Side-chain substitutions in a minibinder against a PemK/MazF family toxin

The target was a type II toxin-antitoxin system PemK/MazF family toxin from the Bacteroidota/Chlorobiota group.

Target sequence: MKKGDIVIVPFPFTDLSSQKRRPACVLLNTKIDVVLAFISTKLYYEPAFSIRLNPSDENGLKRESIIRIDKIVTLDSELVIGKLGEISSNEILELNNKMISCYRLKNYNP

Starting binder sequence: GKVIPIKIDQEQLGDLIRSAEAAERNGIKTEQALRDGDLKGARKYYLRHNQARVEASLLFDELISDAKEQIAEAQ

Predicted starting complex, target first:
């Protein structure tokens, strides 16, 4: 798994009793853990915290969706059910730019 | 002026409540595992606790998004 992969995870997590699943975008893979941003089909949300995704064969999504860069979780990699696909290079650039802005990633050197 | 009633999806509300309850349960399990010296269990329950918290916040935002859509469609 690598940054930009779209994977399927259990959701909502209720000690794995639910059979519901949700796509998420991989941000970081530490081998044991994976850091994910959740994906939602509820498009009515602040654009500064959202990456719009159109369905494509490359990303494996069935519906227009958003990556919620404010909804980030670390999961055990073994909880990932499978991979749907990956986001495009342009979508990775948008993700990076919005994360930099949203999380105020700058050097604070007096 | 019109009042626009908001319909709350009861399945989504139930999912939100269950996620909040799962966060509480896994937080308690984390503390107990630490007290017992079960470091593998503590890590497992802590990650589940964190996931459930994020799920609850996402589910809440999705309920709000649905409410905003209902207001927009009624106008």
């Amino acid at each position: 798994m690598k940054k930009g992969d779209i994977v399927i995870v259990p959701f909502p997590f209720t000690d794995l009793s639910s059979q519901k699943r949700r796509p998420a975008c991989v941000l970081l893979n530490t081998k044991i853990d994976v850091v994910l941003a959740f994906i939602s089909t509820k498009l009515y949300y602040e654009p500064a915290f959202s990456i719009r995704l159109n369905p494509s064969d490359e990303n494996g999504l069935k519906r227009e969706s958003i990556i919620r860069i404010d909804k980030i979780v670390t999961l055990d990699s073994e909880l990932v059910i499978g991979k749907l696909g990956e986001i495009s290079s342009n979508e990775i650039l948008e993700l990076n730019n919005k994360m930099i802005s949203c999380y105020r990633l700058k050097n604070y050197n007096p | 002026g019109k009042v626009i009633p908001i319909k709350i999806d009861q399945e989504q509300l139930g999912d939100l409540i269950r996620s909040a309850e799962a966060a509480e349960r896994n937080g308690i399990k984390t503390e107990q595992a630490l007290r017992d010296g079960d470091l593998k269990g503590a890590r497992k329950y802590y990650l589940r606790h964190n996931q459930a918290r994020v799920e609850a916040s996402l589910l809440f935002d999705e309920l709000i998004s649905d409410a905003k859509e209902q207001i927009a469609e009624a106008q």

All structures and effects on binding described here came from computation rather than measurement.

The first variant carried the binder mutations R48Y/S57N/L59F, and its predicted consequence was weaker binding than that of the starting design, which remained the incumbent. In the binder's second helix, R48 had rested against target F13, S57 had hydrogen-bonded to target K71, and L59 had touched target F11. The variant could not be placed on the target with confidence. Larger side chains may have crowded the interface, but no single mutation could be blamed.

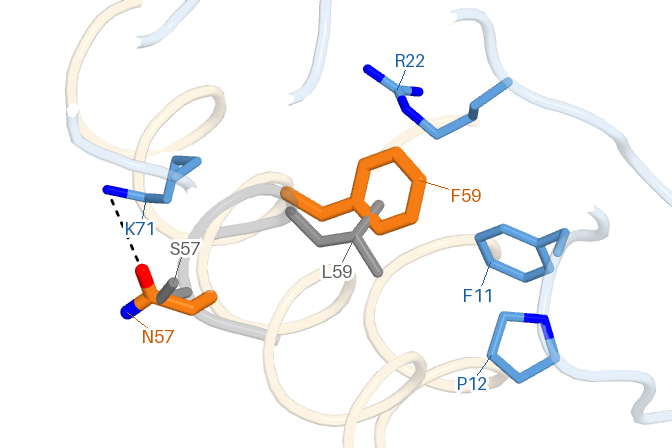
Binder mutations L59F and S57N with target F11, P12, R22 and K71, with old side chains in gray, new ones in orange and target residues in blue. The close-ups each come from a single predicted structure, whose polar contacts are dashed; the discussion ignores those that don't recur across predictions.

Swapping in E62K was predicted to make the design a far weaker binder, and no reliable pose emerged. Binder E62, in the second helix, had formed a salt bridge with target R22, hydrogen-bonded to target S40 and lain against target K42. A lysine would bring positive charge between two basic residues, so repulsion and the loss of the salt bridge were the likely causes.

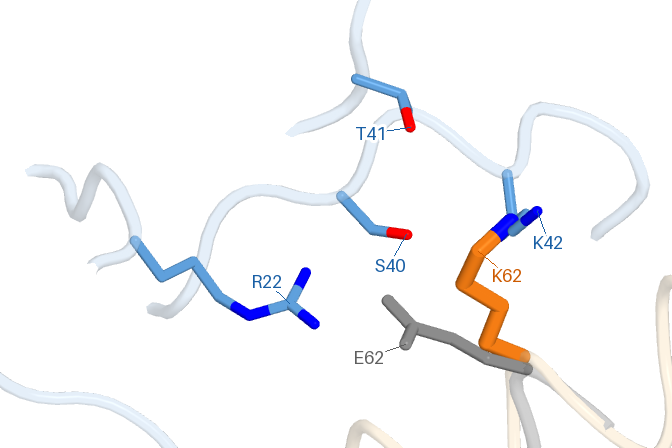
E62K laid onto the earlier design's pose, with target R22, S40 and K42.

For E55D/L59H/D61I, the predicted change in binding was a large decrease. Binder E55 had lain along target F11, P12 and F13 and hydrogen-bonded to the backbone of the last, while binder D61 had paired with target R68 and K71. The pose was uncertain, but each mutation offered a possible cost: aspartate has less reach, histidine is more polar than the leucine that had met target F11, and isoleucine cannot form salt bridges.

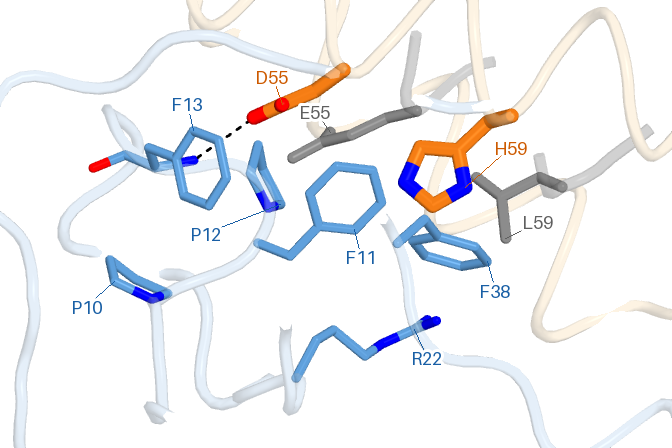
E55D and L59H with target P10, F11, P12, F13, R22 and F38.

R18Q/E55W/E62W resulted in greatly weakened predicted binding, without a dependable pose. Binder R18, in the first helix, had made no lasting contact, so suspicion fell on the tryptophans. One put a bulky ring beside the target's F11–F13 loop, and the other removed the acidic partner of target R22.

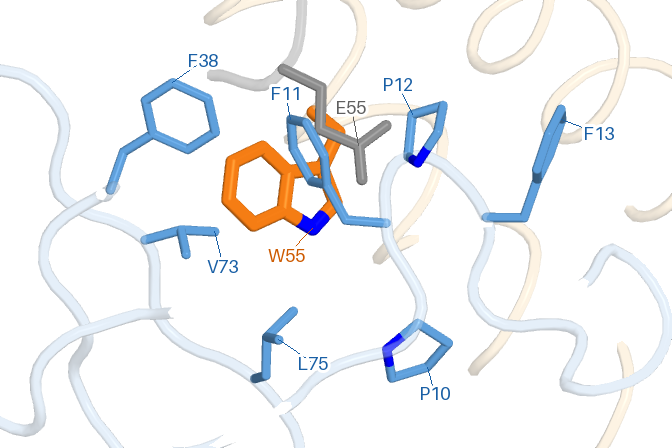
E55W with target P10, F11, P12, F13, F38, V73 and L75.

Introducing R18Y left a binder expected to be about as good as the incumbent. Unlike the arginine, the tyrosine lay against target P12 and T14 and hydrogen-bonded to the latter, and binder R48 gained a salt bridge to target D15. These additions brought no clear advantage, for reasons the contacts did not reveal, and the mutation was not kept.

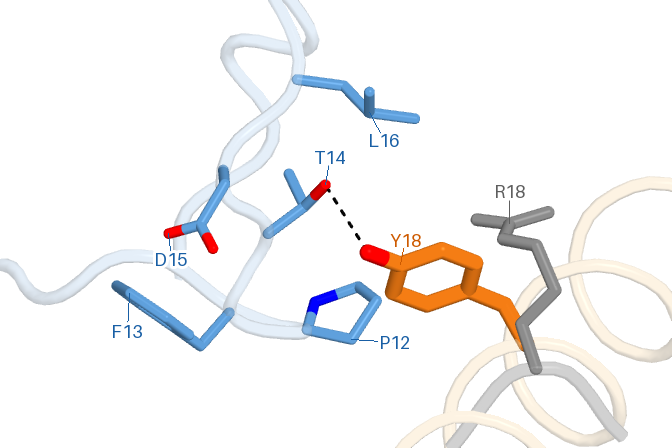
R18Y with target P12, F13, T14, D15 and L16.

With D15N/R25Y/S57N, predicted binding decreased and the binder's placement became uncertain. In the first helix, binder D15 had touched target P12 and paired with target K20, while binder R25 had paired with the target's own D15. Neutral replacements could sustain neither salt bridge. S57N had now appeared in two poorer variants, though never alone, so its share remained unknown.

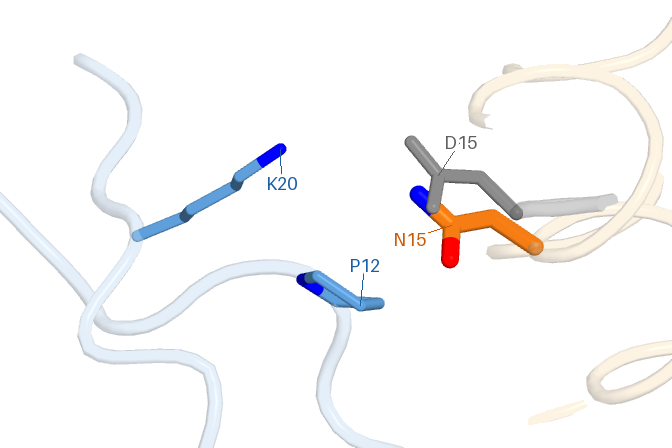
D15N with target P12 and K20.

The computed effect of A22P was to weaken binding. The alanine, in the binder's first helix, had only grazed target F13, whereas the proline sat against both target P12 and F13. However, binder D15 lost its contact with target P12, and binder L58 lost target F11. Proline lacks the amide hydrogen that sustains a helix, and the resulting distortion may have outweighed the local gain.

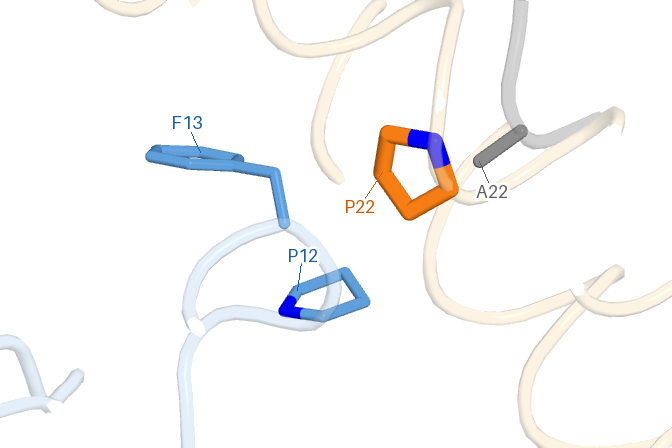
A22P with target P12 and F13.

Substituting K40R/E55M/A67V gave a design predicted to be a far stronger binder, and it became the incumbent. Positions 40 and 67 of the second helix had no persistent target contact before or after. M55 gave up the glutamate's hydrogen bond to the backbone of target F13 and settled against target P12, R22 and F38. Target F13 exchanged its contacts with binder R48 and Q51 for binder D15 and R18, and binder D15 moved from target P12 to F11. A flexible, nonpolar methionine plausibly suited this largely hydrophobic patch better than a carboxylate, although its contribution was not isolated.

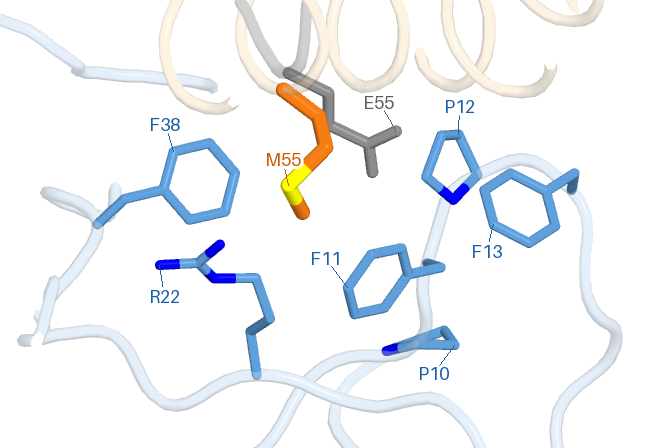
E55M with target P10, F11, P12, F13, R22 and F38.

For M55F, the modelled change in binding was negligible, and methionine was retained. The ring kept the contacts with target P12, R22 and F38 and added target F11, but binder L59 lost target F11 and binder A22 lost target P12. The site appeared to accept either hydrophobic residue, with gains offset by losses nearby.

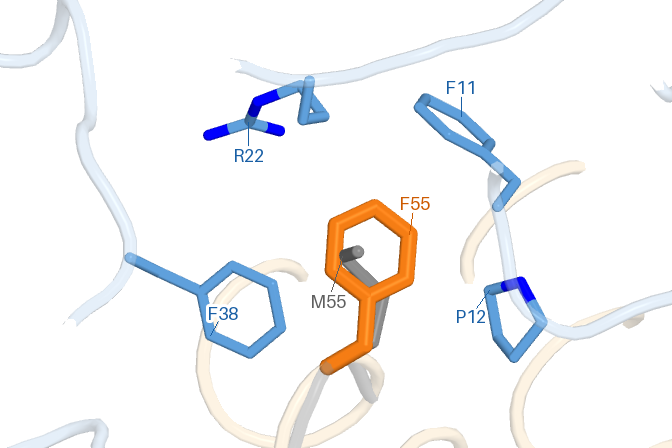
M55F with target F11, P12, R22 and F38.

L58Q had the predicted consequence of severely weakening binding, and no trustworthy pose was found. Binder L58, in the second helix, had nestled against target F38, R68 and K71. Leucine can cover an aromatic ring and the aliphatic stems of basic side chains, whereas a polar amide in that space would probably be costly to strip of water.

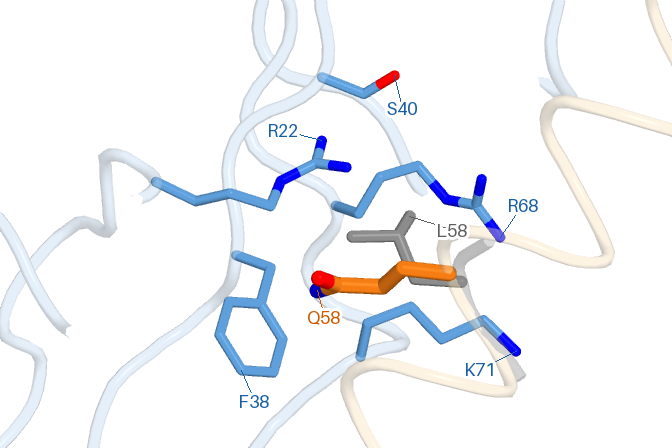
L58Q laid onto the earlier design's pose, with target R22, F38, S40, R68 and K71.

Swapping in Q12I/Y46F/Q51R was expected to leave a much poorer binder, whose position could not be established. Binder Q12 had only brushed target K42, and binder Y46 had no regular partner. Binder Q51, in the second helix, had hydrogen-bonded to the backbone of target P10 and lain against target P12 and L75. Placing a charge in these nonpolar surroundings was the most plausible cause, though it was not tested alone.

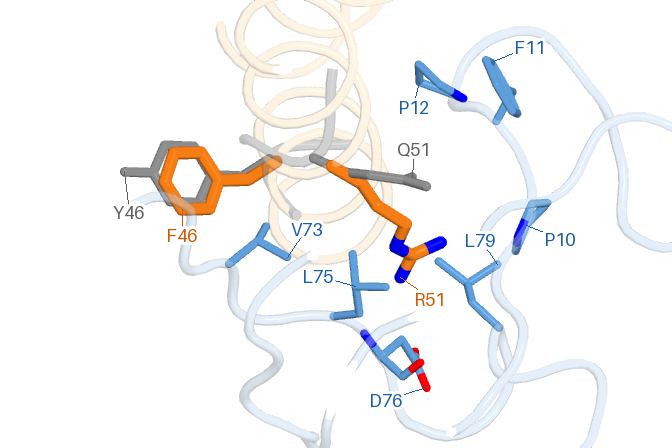
Q51R and Y46F laid onto the earlier design's pose, with target P10, F11, P12, V73, L75, D76 and L79.

Predicted binding for N50S/A52L/E62Y fell sharply, again with no credible pose. Binder N50 had made only marginal contact with target V73, while binder A52 had sat against target P12, where leucine may have been too large. Tyrosine at position 62 also removed the charge that had paired with target R22. Either change could have accounted for the decline.

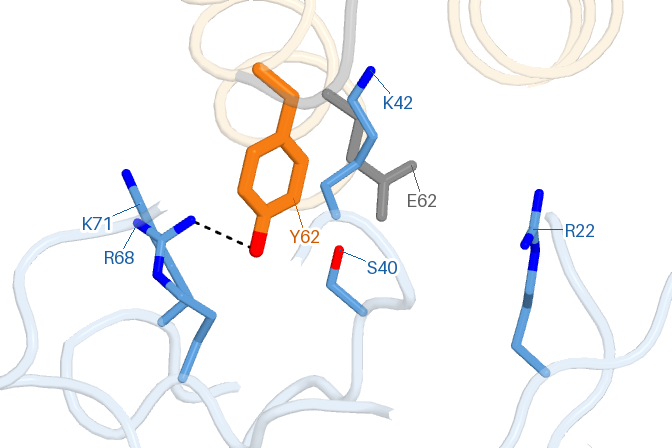
E62Y with target R22, S40, K42, R68 and K71.

The consequence of Q51Y was stronger predicted binding, and this variant became the incumbent. The tyrosine preserved the glutamine's hydrogen bond to the backbone of target P10 and its contacts with target P12 and L75, while also reaching target V9, L16, F38 and V73. Elsewhere, binder L47 gained target T74 and binder A22 lost target F13. The ring seemed to fill a hydrophobic pocket that glutamine had only partly occupied, without sacrificing the polar anchor.

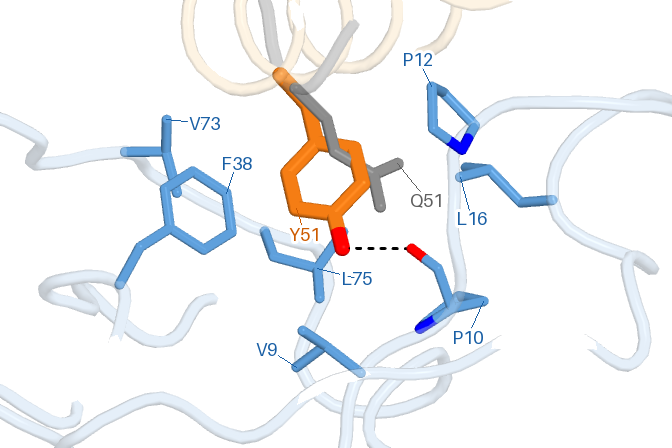
Q51Y with target V9, P10, P12, L16, F38, V73 and L75.

Introducing S65A produced an equally good binder in the predictions, and the incumbent stood. Serine and alanine at this position in the second helix both merely skimmed target K42 and Y44, suggesting that the hydroxyl contributed little.

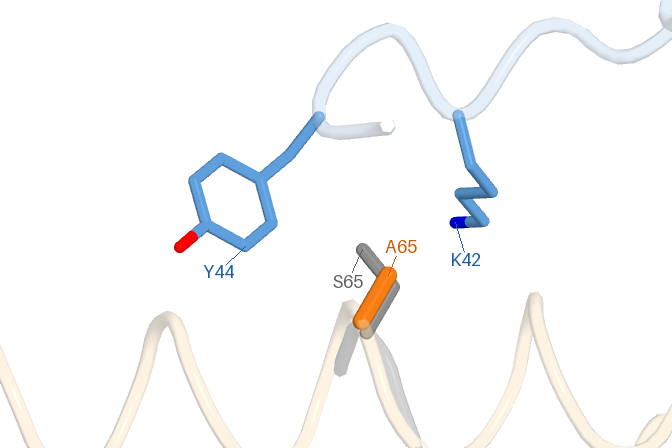
S65A with target K42 and Y44.

For S19A/E62D/S65D, the computed change in binding was a steep decrease. Binder position 19 shifted from target P12 to F13, which binder A22 also regained, and D65 only grazed target Y45. Binder D62 still hydrogen-bonded to target S40 and touched target K42, but the salt bridge to target R22 was gone. Although the other mutations may have contributed, this suggested that position 62 needed the length of glutamate as well as its charge.

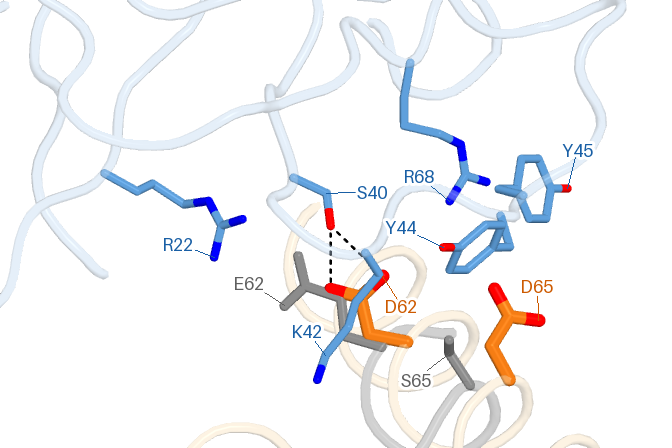
E62D and S65D with target R22, S40, K42, Y44, Y45 and R68.

Q32E essentially preserved predicted binding and was not adopted. Neither residue at this position in the binder's first helix engaged the target, so the new charge had no evident partner.

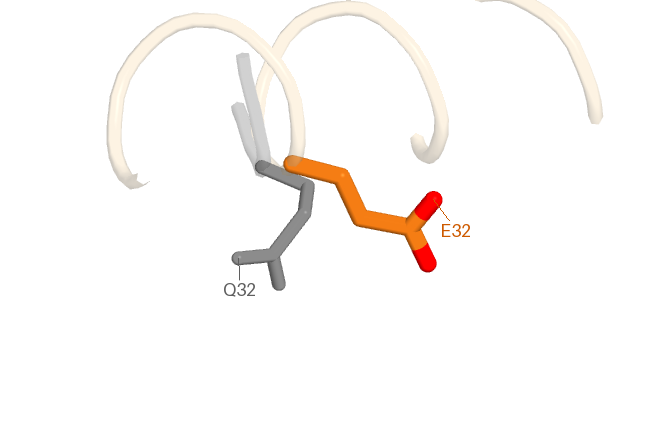
Q32E, with no target residue near enough to be drawn.

With Q12L swapped in, the design was expected to bind about as well as the incumbent, which was retained. The glutamine's faint contact with target K42 disappeared. In the second helix, binder D61 packed against target R68, E62 packed against target S40, and S65 hydrogen-bonded to the backbone of target Y44, but these adjustments gave no net benefit.

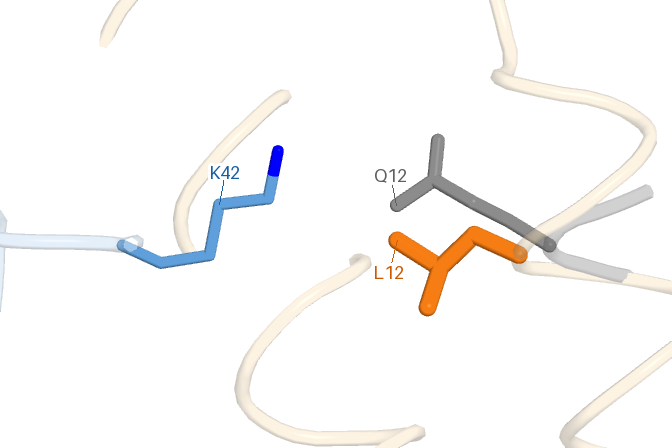
Q12L with target K42.

The predicted change in binding for E73K was minimal, and the glutamate stayed. This position, near the end of the binder's second helix, had no stable target contact in either form, which probably explained why reversing its charge was tolerated.

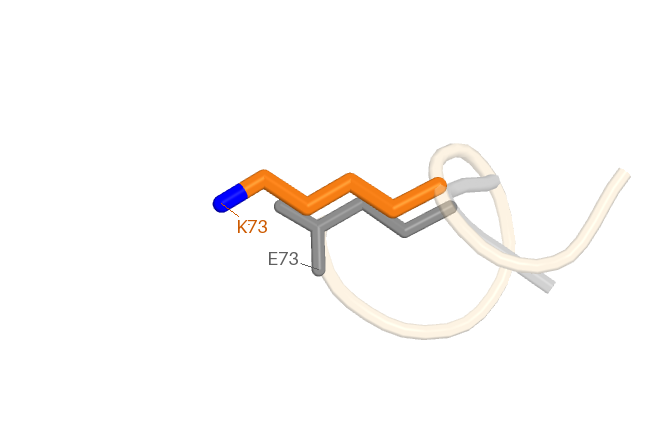
E73K, with no target residue near enough to be drawn.

P5E/L16Q/G27A left modelled binding much as it was and was not carried forward. Binder position 5, in a loop, and positions 16 and 27, in the first helix, made no sustained target contact before or after. Binder A22 regained target F13 and binder R48 formed salt bridges with target D76 and E78, yet these contacts brought no apparent gain.

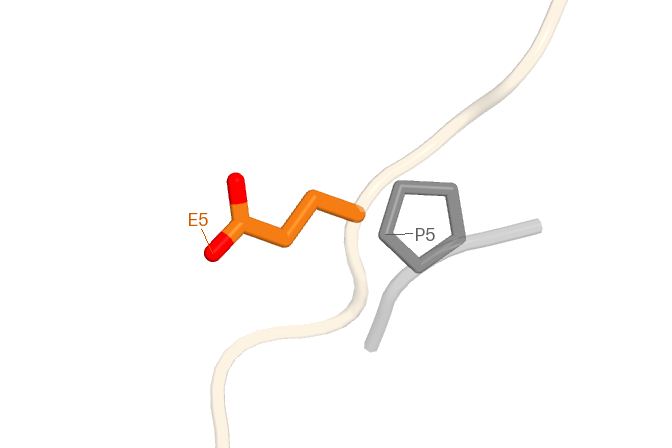
P5E, with no target residue near enough to be drawn.

The best design overall therefore carried K40R/Q51Y/E55M/A67V. It had a confidently modelled interface and was predicted to bind far better than the starting design.

Final binder sequence: GKVIPIKIDQEQLGDLIRSAEAAERNGIKTEQALRDGDLRGARKYYLRHNYARVMASLLFDELISDVKEQIAEAQ

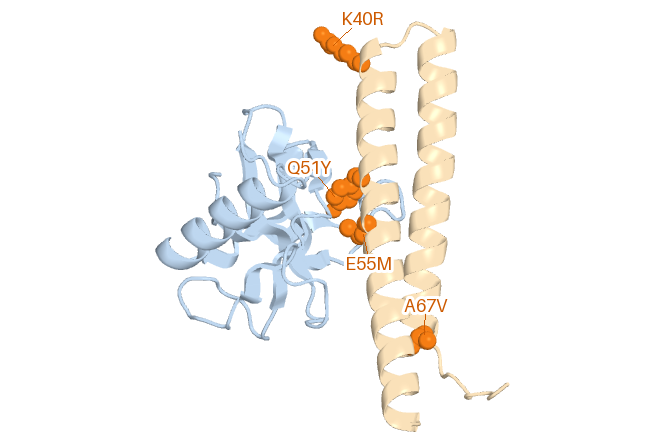
The final complex, with the target in pale blue, the binder in pale orange and the side chains that differ from the start as orange spheres.

Taken together, the predictions favored a hydrophobic core on the binder's second helix, centered on target P12, F38 and V73. They preferred tyrosine at binder position 51, filling the pocket while hydrogen-bonding to the backbone of target P10, methionine or phenylalanine at 55, and leucine at 58. Beside this core they favored glutamate at 62, able to reach target R22. The best model also paired binder D61 with target R68 and K71, binder D66 with target K42, binder E11 and D15 with target K20, binder K29 with target D15, and binder R43 with target D33, although none of these salt bridges was tested in isolation.

The predictions disfavored lysine at binder position 62, glutamine at 58 and proline at 22. With less certainty, since other mutations accompanied them, they also argued against aspartate or aromatic residues at 62, arginine at 51, and aspartate or tryptophan at 55. Changes away from the interface and extra contacts at its rim generally made little difference, so the models mainly favored a well-filled nonpolar center flanked by complementary charges.